# What does an 8-oxo-dGTP diphosphatase ask of a nanobody?

What is the target? It is an 8-oxo-dGTP diphosphatase from Pseudomonadota, possibly one domain of the full protein. Enzymes of this kind clear an oxidized nucleotide before it can be built into DNA.

The target's sequence: MIVVCGIVRKNSGLIICRRKKKPYESYWEFPGGKLEKGETKRQCLNRELGEELDIRVSIDRFFTVVSHNYDGVNIHLFCYLCSYLRGTIRLTEHQSFAVIRYSELLRFKLLEGNVKIAKKLKYLKFIN

What is the binder? It is a nanobody of 112 residues, numbered here straight along the chain rather than by an antibody scheme.

The starting design's sequence: EVQLVESGGGLVQAGGSLRLSCVASGITISGKQLAWYRQPPGNERDWVATIFGDDTDYADSVKGRFTVSRDNAKNTLYLQMNSLEPEDTATYYCWDIDREIWGQGTLVTVSS

The predicted pose of the binder on its target:
């Protein structure tokens, strides 16, 4: 299964979102969603950020791909660096969000695939 | 100048094995995000594997058959390909994710 997410820079922090549905209720993740038939990964990311957060972003570059098995389902998570452009965050799929520095990401209870992303961000120092 | 040079491709029978190498110059690969991609004839490049530190990730189609590794002393990335299938026929590229630098590719042909 292919999933796309955005590392969205807003002000001096990154947007992370807290899940409201099982499984993994209350875990934190970067916003995104499952790739749909007939769309590119960048189209998917723009659609999901609009649907889930009601925002518009600049998708600046591909950051990484990580894999994780969630309850027997293999997820390949394609992750893009993004910059917030406009919109007031309005949640439709998550219970809450935070804007935090990348150095604080590992203090949150992240989904395991997102832990891999957070470790890469910290090590590579992509976000000051 | 930064370069990535792949080698080790060739013709192999189905069920066989091959080891690809990617030698880097102008950069140190230690601590970098590196990947293998492949381009089947007439198709787009597909992700195969990623390595970052000790962490590795694989596409479903190759998991359990392919192993990505690196030798930091030789500044070389490897792809060990076992139990090869005709569907593995492609030009294989190594890729420095962070610098967006591609190698020139090495052709692997798997015959039935």
């Amino acid at each position: 299964m292919i999933v796309v997410c955005g590392i969205v820079r807003k002000n001096s922090g990154l947007i992370i979102c807290r899940r409201k549905k099982k499984p993994y209720e209350s875990y934190w993740e970067f916003p995104g969603g499952k790739l749909e038939k007939g769309e590119t990964k960048r189209q998917c990311l723009n659609r999901e950020l609009g649907e889930e957060l009601d925002i518009r972003v600049s998708i600046d570059r591909f950051f990484t791909v990580v894999s994780h098995n969630y309850d027997g389902v293999n997820i390949h998570l394609f992750c893009y660096l993004c910059s917030y452009l406009r919109g007031t965050i309005r949640l439709t799929e998550h219970q809450s969000f935070a804007v935090i520095r990348y150095s604080e990401l590992l203090r949150f209870k992240l989904l395991e695939g997102n832990v891999k992303i957070a470790k890469k961000l910290k090590y590579l120092k992509f976000i000051n | 100048e930064v370069q990535l040079v792949e080698s080790g491709g060739g013709l192999v029978q189905a069920g066989g094995s091959l080891r690809l190498s990617c030698v880097a110059s102008g950069i140190t690969i230690s601590g970098k995000q590196l990947a293998w991609y492949r381009q089947p004839p007439g198709n787009e490049r597909d992700w195969v594997a990623t390595i970052f530190g000790d962490d590795t990730d694989y596409a479903d189609s190759v998991k359990g058959r392919f192993t990505v590794s690196r030798d930091n002393a030789k500044n070389t990335l490897y792809l060990q390909m076992n139990s090869l299938e005709p569907e593995d026929t492609a030009t294989y590229y190594c890729w420095d994710i962070d610098r967006e630098i591609w190698g020139q590719g090495t052709l692997v042909t798997v015959s039935s």

Where does it sit? On the target, the site joins a strand region (R61 to S67, with N74, H76 and F78) to helix residues K116, K120, Y123 and L124, plus F126 in a loop. The binder's CDR2 faces the helices and nearby strands, while its CDR3 runs along R61 and F62. From CDR1, Q33 hydrogen-bonds to the backbone of F63 and to T64 and K120. Framework residues W47 and D60 meet H76.

How are changes judged? Both the structures and the outcomes are computer predictions, scored at the binding interface; nothing here is measured. Each trial starts from the reference, the best design so far, and a mutation is carried forward only when it is predicted to improve on it.

## T50V/Y58I

How should the T50V/Y58I variant rank against the reference in binding the target? Below it, by prediction. Both binder residues are in CDR2 and touch the target only lightly: T50 near V65 and K120, Y58 near S67 and H76. The variant's placement is too uncertain to read new contacts. Both mutations trade a polar group for a purely greasy one, which may suit these edges poorly, but the pair can't be separated.

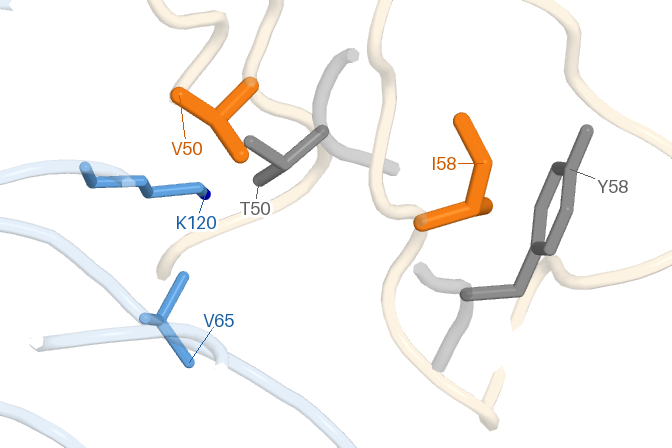
T50V/Y58I in close-up, with the old side chains gray, the new ones orange, and target residues V65 and K120 blue. Only one of the repeated predictions is pictured each time, with dashes for its possible hydrogen bonds; the text goes by what most predictions agree on, which may be fewer bonds.

## D57M

What does D57M, in CDR2, do to the interaction with the target? It is predicted to loosen it. In the reference, D57 forms a salt bridge with target K116, hydrogen-bonds to the backbone of S67 and packs against V66 and S67. The model gives M57 no dependable position. Methionine has no charge to offer K116, which probably explains at least part of the loss.

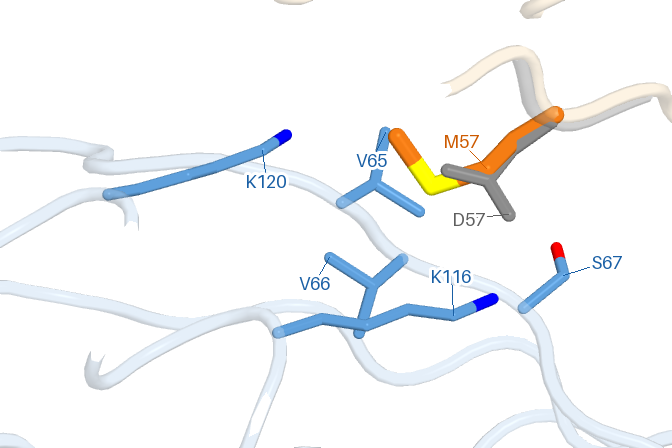
D57M laid onto the earlier design's pose, with target residues V65, V66, S67, K116 and K120.

## F52V

Is the F52V variant predicted to be the better binder? No, it is predicted worse. F52 is a CDR2 residue that lies against K120, Y123 and L124 on the target's helices. With V52, the interface is no longer predicted with confidence. Valine is much smaller than phenylalanine, so it likely covers less of this surface.

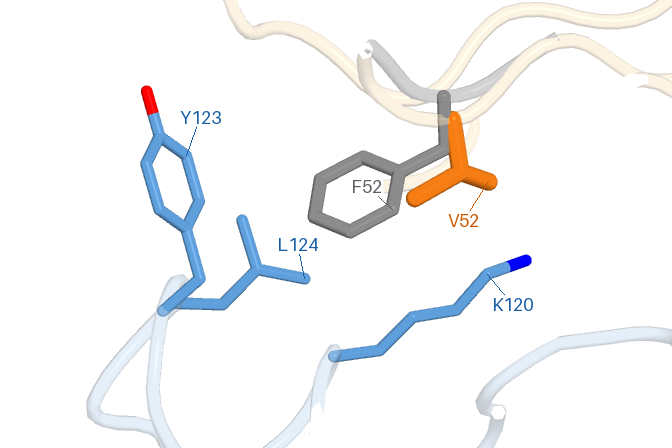
F52V laid onto the earlier design's pose, with target residues K120, Y123 and L124.

## A59L/D98E

Does A59L/D98E raise binding? It doesn't; the prediction is that it lowers it. A59, in CDR2, only brushes target H76. D98, in CDR3, packs against F126 and hydrogen-bonds to R61 through its own backbone. Neither new residue is placed reliably. D98E keeps the negative charge but adds length, and A59L adds bulk; either could disturb the fit, and the trial can't say which does.

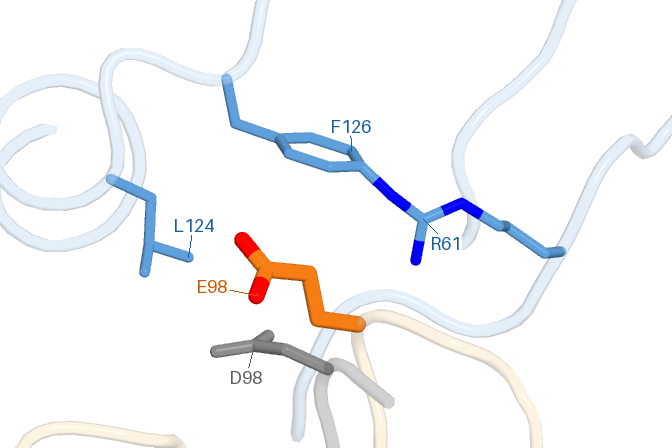
D98E in close-up, with target residues R61, L124 and F126.

## Y58T

Does Y58T give this binder better affinity for the target than the reference has? No, the predicted affinity is poorer. Y58 makes only light contact with S67 and H76, and T58 has no trustworthy pose. Threonine keeps a hydroxyl but loses the aromatic ring and much of the size, so the ring may matter more than its few contacts suggest.

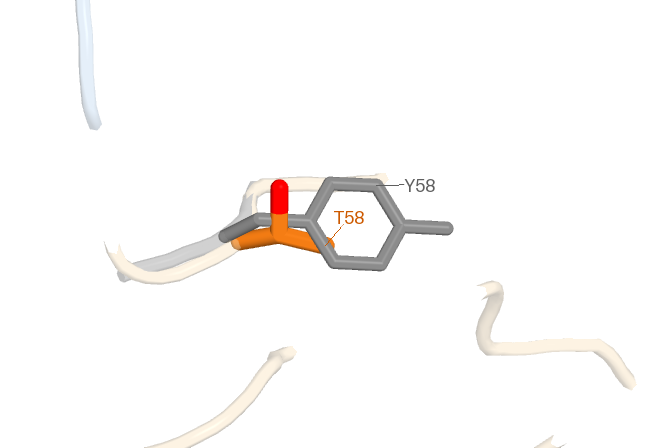
Y58T laid onto the earlier design's pose, with no target residue close enough to be drawn.

## D98S/E100M

Where does the D98S/E100M variant rank against the reference? Below it, again by prediction. Both residues are in CDR3 and both meet target R61: D98 through a backbone hydrogen bond, E100 through a salt bridge. D98 also packs on F126. The variant's contacts can't be read with confidence. Two negative charges near a positive arginine are gone, a likely cost, though the mutations' shares remain unknown.

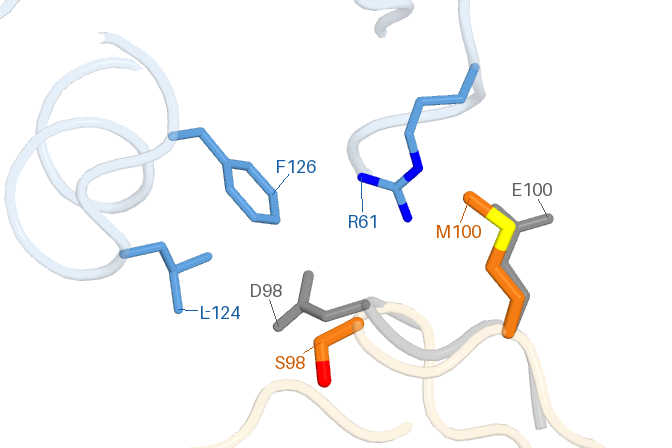
D98S/E100M laid onto the earlier design's pose, with target residues R61, L124 and F126.

## I97R

What happens to the interaction when I97, in the middle of CDR3, becomes arginine? I97R is predicted to loosen it. I97 packs against F62 and hydrogen-bonds to R61 through its backbone. R97 isn't settled in the model. A long, positively charged side chain is probably a poor replacement for a greasy one beside F62, with R61 also close by.

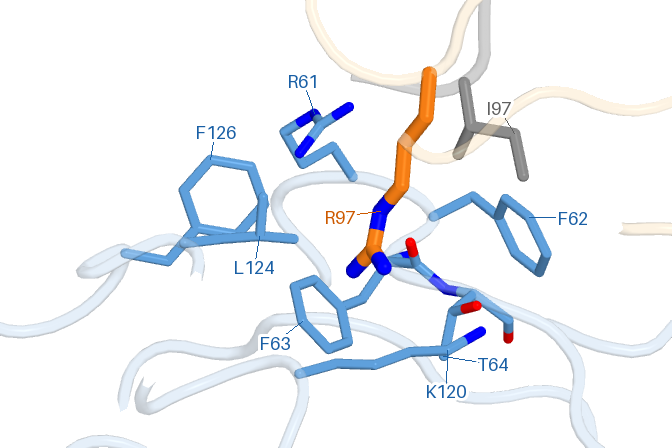
I97R laid onto the earlier design's pose, with target residues R61, F62, F63, T64, K120, L124 and F126.

## I97E

Is the variant with the opposite charge, I97E, predicted to be the better binder? No, it is predicted worse. The starting contacts are the same, with F62 and R61, and E97 also lacks a clear pose. A negative charge might have been expected to welcome R61, yet it is still a charge where a greasy side chain met F62, and that may outweigh any attraction.

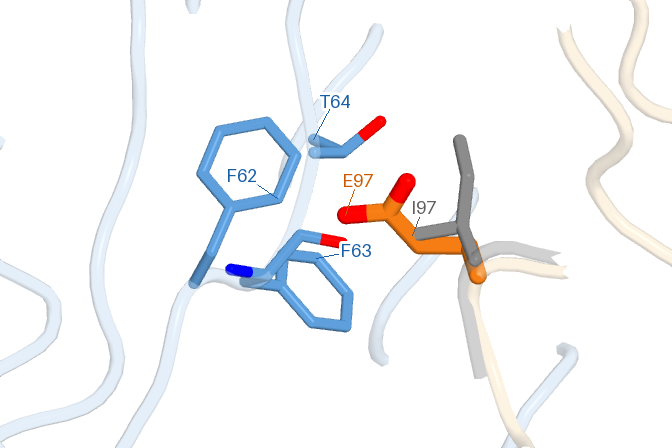
I97E laid onto the earlier design's pose, with target residues F62, F63 and T64.

## W95F

Does W95F, near the start of CDR3, raise binding? It does, and by a large margin in the prediction. W95 packs on target F62, and F95 does the same. Phenylalanine is smaller but still aromatic, so it can keep this greasy contact. The contacts alone don't explain so large a gain. W95F joins the reference.

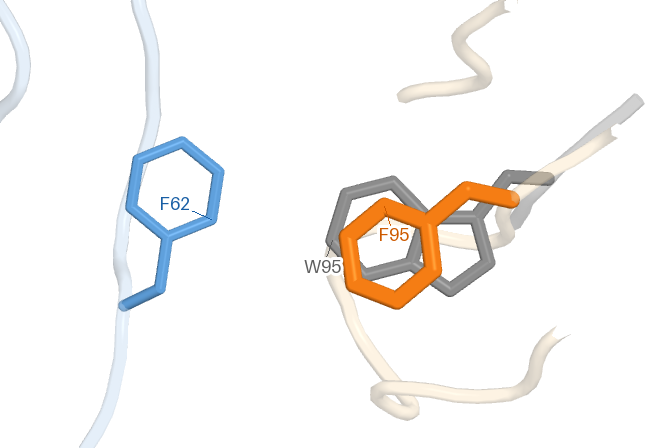
W95F in close-up, with target residue F62.

## F52M

Does F52M give better affinity than the new reference has? No, much poorer affinity is predicted. F52 still rests on K120, Y123 and L124, while M52 finds no reliable place. Methionine is greasy and fairly large, so the contacts don't make clear why the drop is so steep.

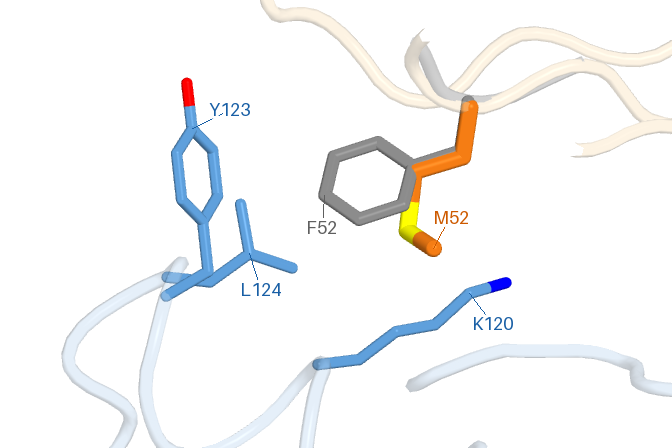
F52M laid onto the earlier design's pose, with target residues K120, Y123 and L124.

## D57A

How should the D57A variant rank against the reference? Far below it, according to the prediction. In this reference, D57 packs on V66 and S67 and hydrogen-bonds to the backbone of S67. A57 comes without a dependable pose. Alanine is small and has no polar side-chain group, so it can't make that hydrogen bond, a likely reason for the fall.

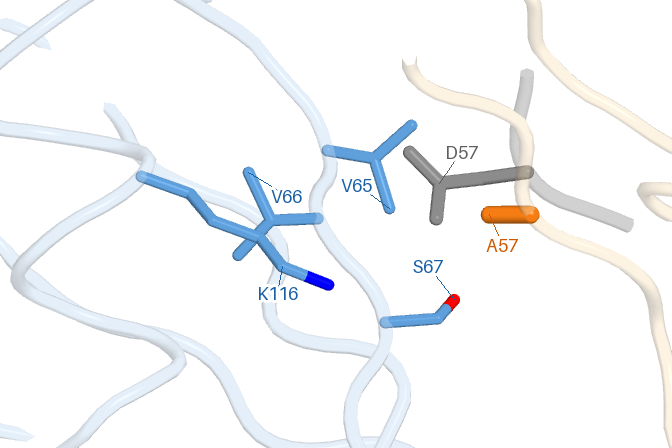
D57A in close-up, with target residues V65, V66, S67 and K116.

## G31F/I97Y

What does G31F/I97Y do to the interaction? It is predicted to loosen it severely. G31, in CDR1, lightly touches Y123 and L124; I97 packs on F62 and holds R61 through its backbone. Neither replacement is confidently placed. Both mutations add a bulky ring, which may crowd the interface, but the blame can't be divided.

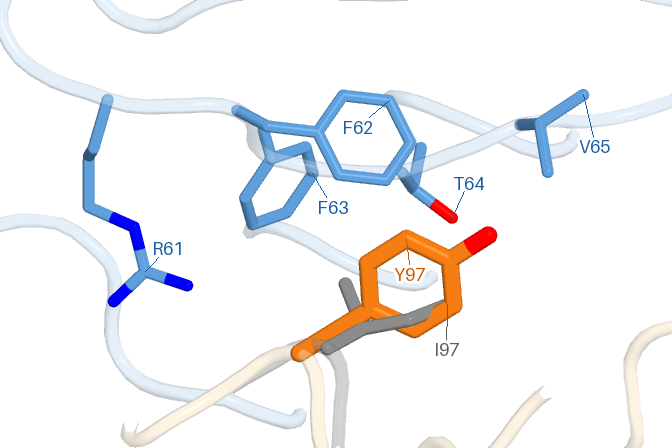
I97Y laid onto the earlier design's pose, with target residues R61, F62, F63, T64 and V65.

## I97L

Is I97L, a swap between two greasy residues of equal size, predicted to be better? No, it is predicted far worse. I97 has the same partners, F62 and R61, and L97 gets no firm pose. With greasiness and size both kept, the side chain's branching is the main difference, so shape may matter here.

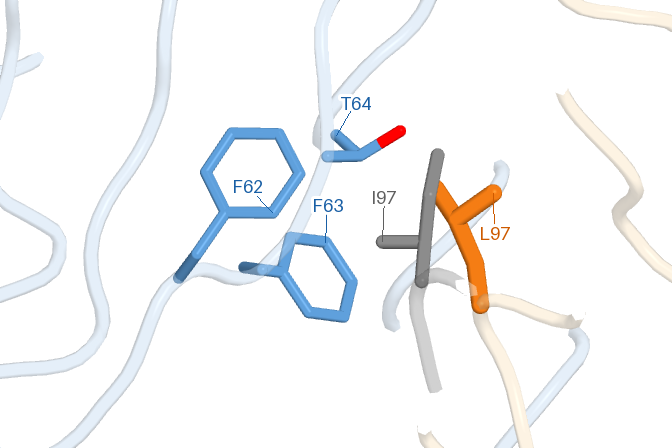
I97L in close-up, with target residues F62, F63 and T64.

## A59I

Does A59I, in CDR2, raise binding? It does, by prediction. A59 lightly touches H76, and I59 does no more than that. Isoleucine offers a larger greasy surface, which may help, but the nearly unchanged contact doesn't show how. A59I is carried forward alongside W95F.

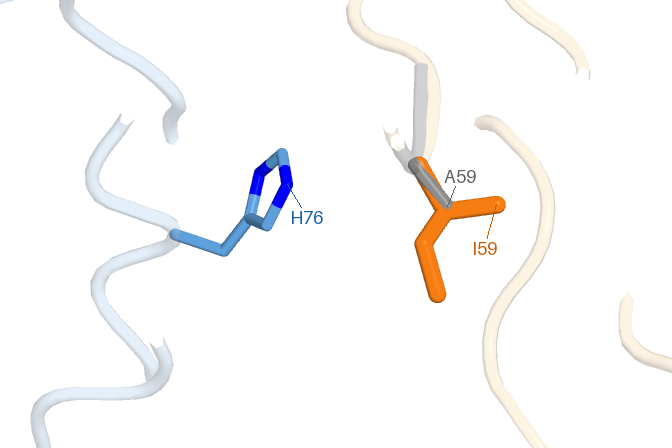
A59I in close-up, with target residue H76.

## Q33N/F52W

Does Q33N/F52W improve affinity over the reference? No, the predicted affinity is much poorer. Q33 hydrogen-bonds to the backbone of F63 and to T64 and K120, and packs on K120 and L124; F52 covers K120, Y123 and L124. Neither new side chain is placed with confidence. Asparagine is shorter than glutamine and may not reach as far, while tryptophan may be too bulky. The two effects stay entangled.

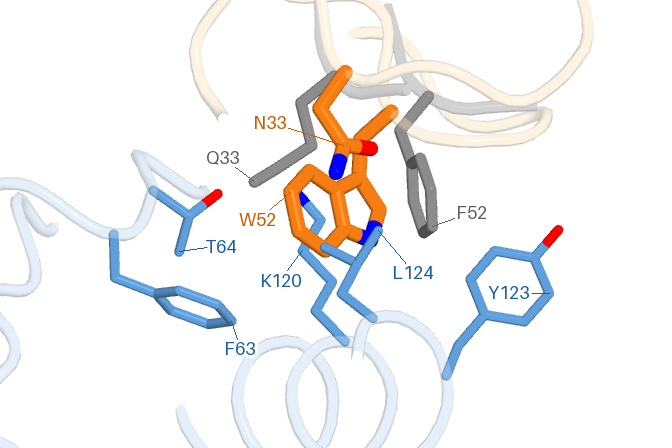
Q33N/F52W laid onto the earlier design's pose, with target residues F63, T64, K120, Y123 and L124.

## F52L/G53L

Where does the F52L/G53L variant rank? Above the reference, by prediction. L52 keeps the contacts F52 had with K120, Y123 and L124. G53 had no steady contact, whereas L53 packs on Y123. The extra greasy contact probably helps, though the gain belongs to the pair. Both mutations are carried forward.

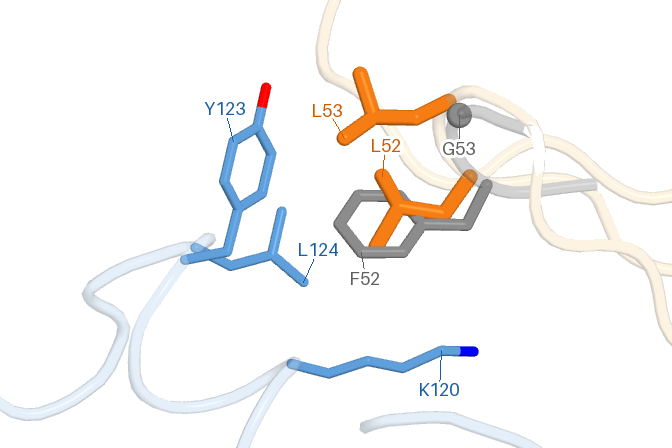
F52L/G53L in close-up, with target residues K120, Y123 and L124.

## Q33W

What does Q33W do to the interaction? It is predicted to loosen it greatly. Q33 hydrogen-bonds to the backbone of F63 and to T64 and K120, and packs on L124. W33 has no confident placement. Tryptophan is far bulkier and less polar, so it likely can't replace that set of hydrogen bonds.

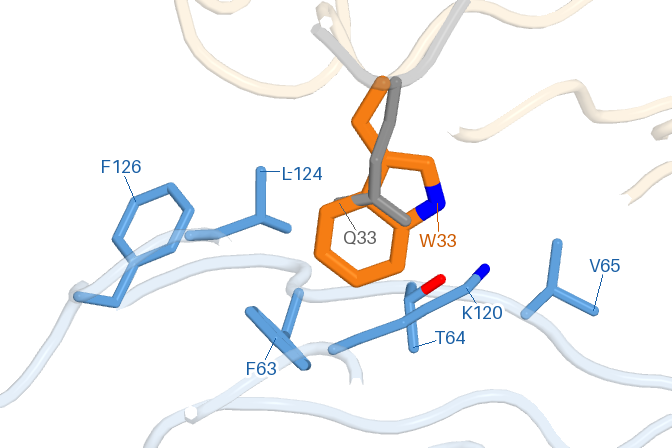
Q33W laid onto the earlier design's pose, with target residues F63, T64, V65, K120, L124 and F126.

## I97E on the updated reference

Is I97E predicted to be better now that the surrounding design has changed? No, it is predicted far worse. I97 still packs on F62 and bonds to R61 through its backbone, and E97 again lacks a clear pose. The charge beside F62 remains the likeliest problem.

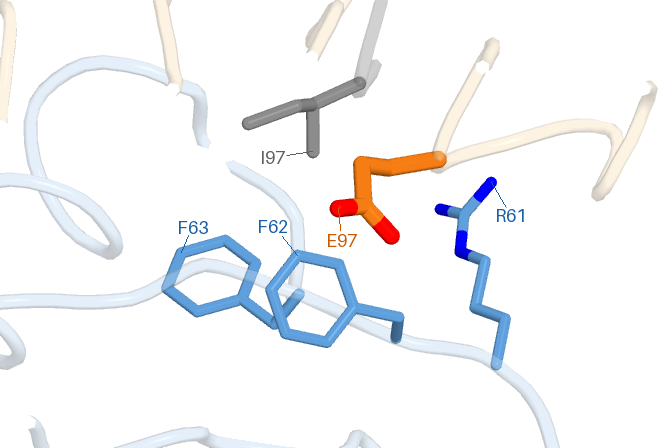
I97E in close-up, with target residues R61, F62 and F63.

## Which design comes out on top?

The best design carries F52L, G53L, A59I and W95F, and is predicted to be far better than the start.

The final design's sequence: EVQLVESGGGLVQAGGSLRLSCVASGITISGKQLAWYRQPPGNERDWVATILLDDTDYIDSVKGRFTVSRDNAKNTLYLQMNSLEPEDTATYYCFDIDREIWGQGTLVTVSS

Its interface is predicted with confidence. F95 isn't among its main contacts, so the large gain from W95F remains unexplained.

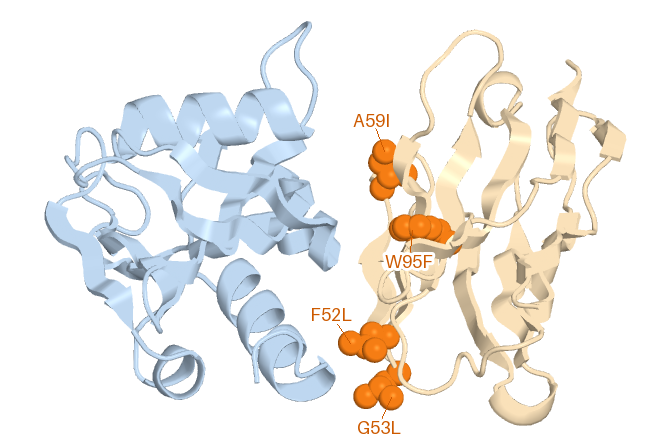
The whole final complex, with the target pale blue, the binder pale orange, and the side chains that differ from the start as orange spheres.

## What does this target want from a binder?

Which positions carry the interface? The predictions favor a polar Q33, reaching F63's backbone, T64 and K120; asparagine (tried with F52W) and tryptophan both fare worse. They favor an acidic D57 for S67 and K116, since methionine and alanine both fail.

What belongs against the helices? Greasy side chains at 52 and 53, facing K120, Y123 and L124. Leucine at both does best, but only as a pair; at 52, valine and methionine do worse, so greasiness alone isn't enough.

What does CDR3 need? Isoleucine at 97, beside F62: arginine, glutamate and leucine all fail there, as does tyrosine alongside G31F. Phenylalanine is favored over tryptophan at 95. Keeping acidic D98 and E100 near R61 looks wise, though each was changed only in company.

What about the edges? Isoleucine at 59 is favored over alanine, and Y58 is best left alone. Above all, the predictions advise against charge at 97 and against giving up the polar groups of Q33 and D57.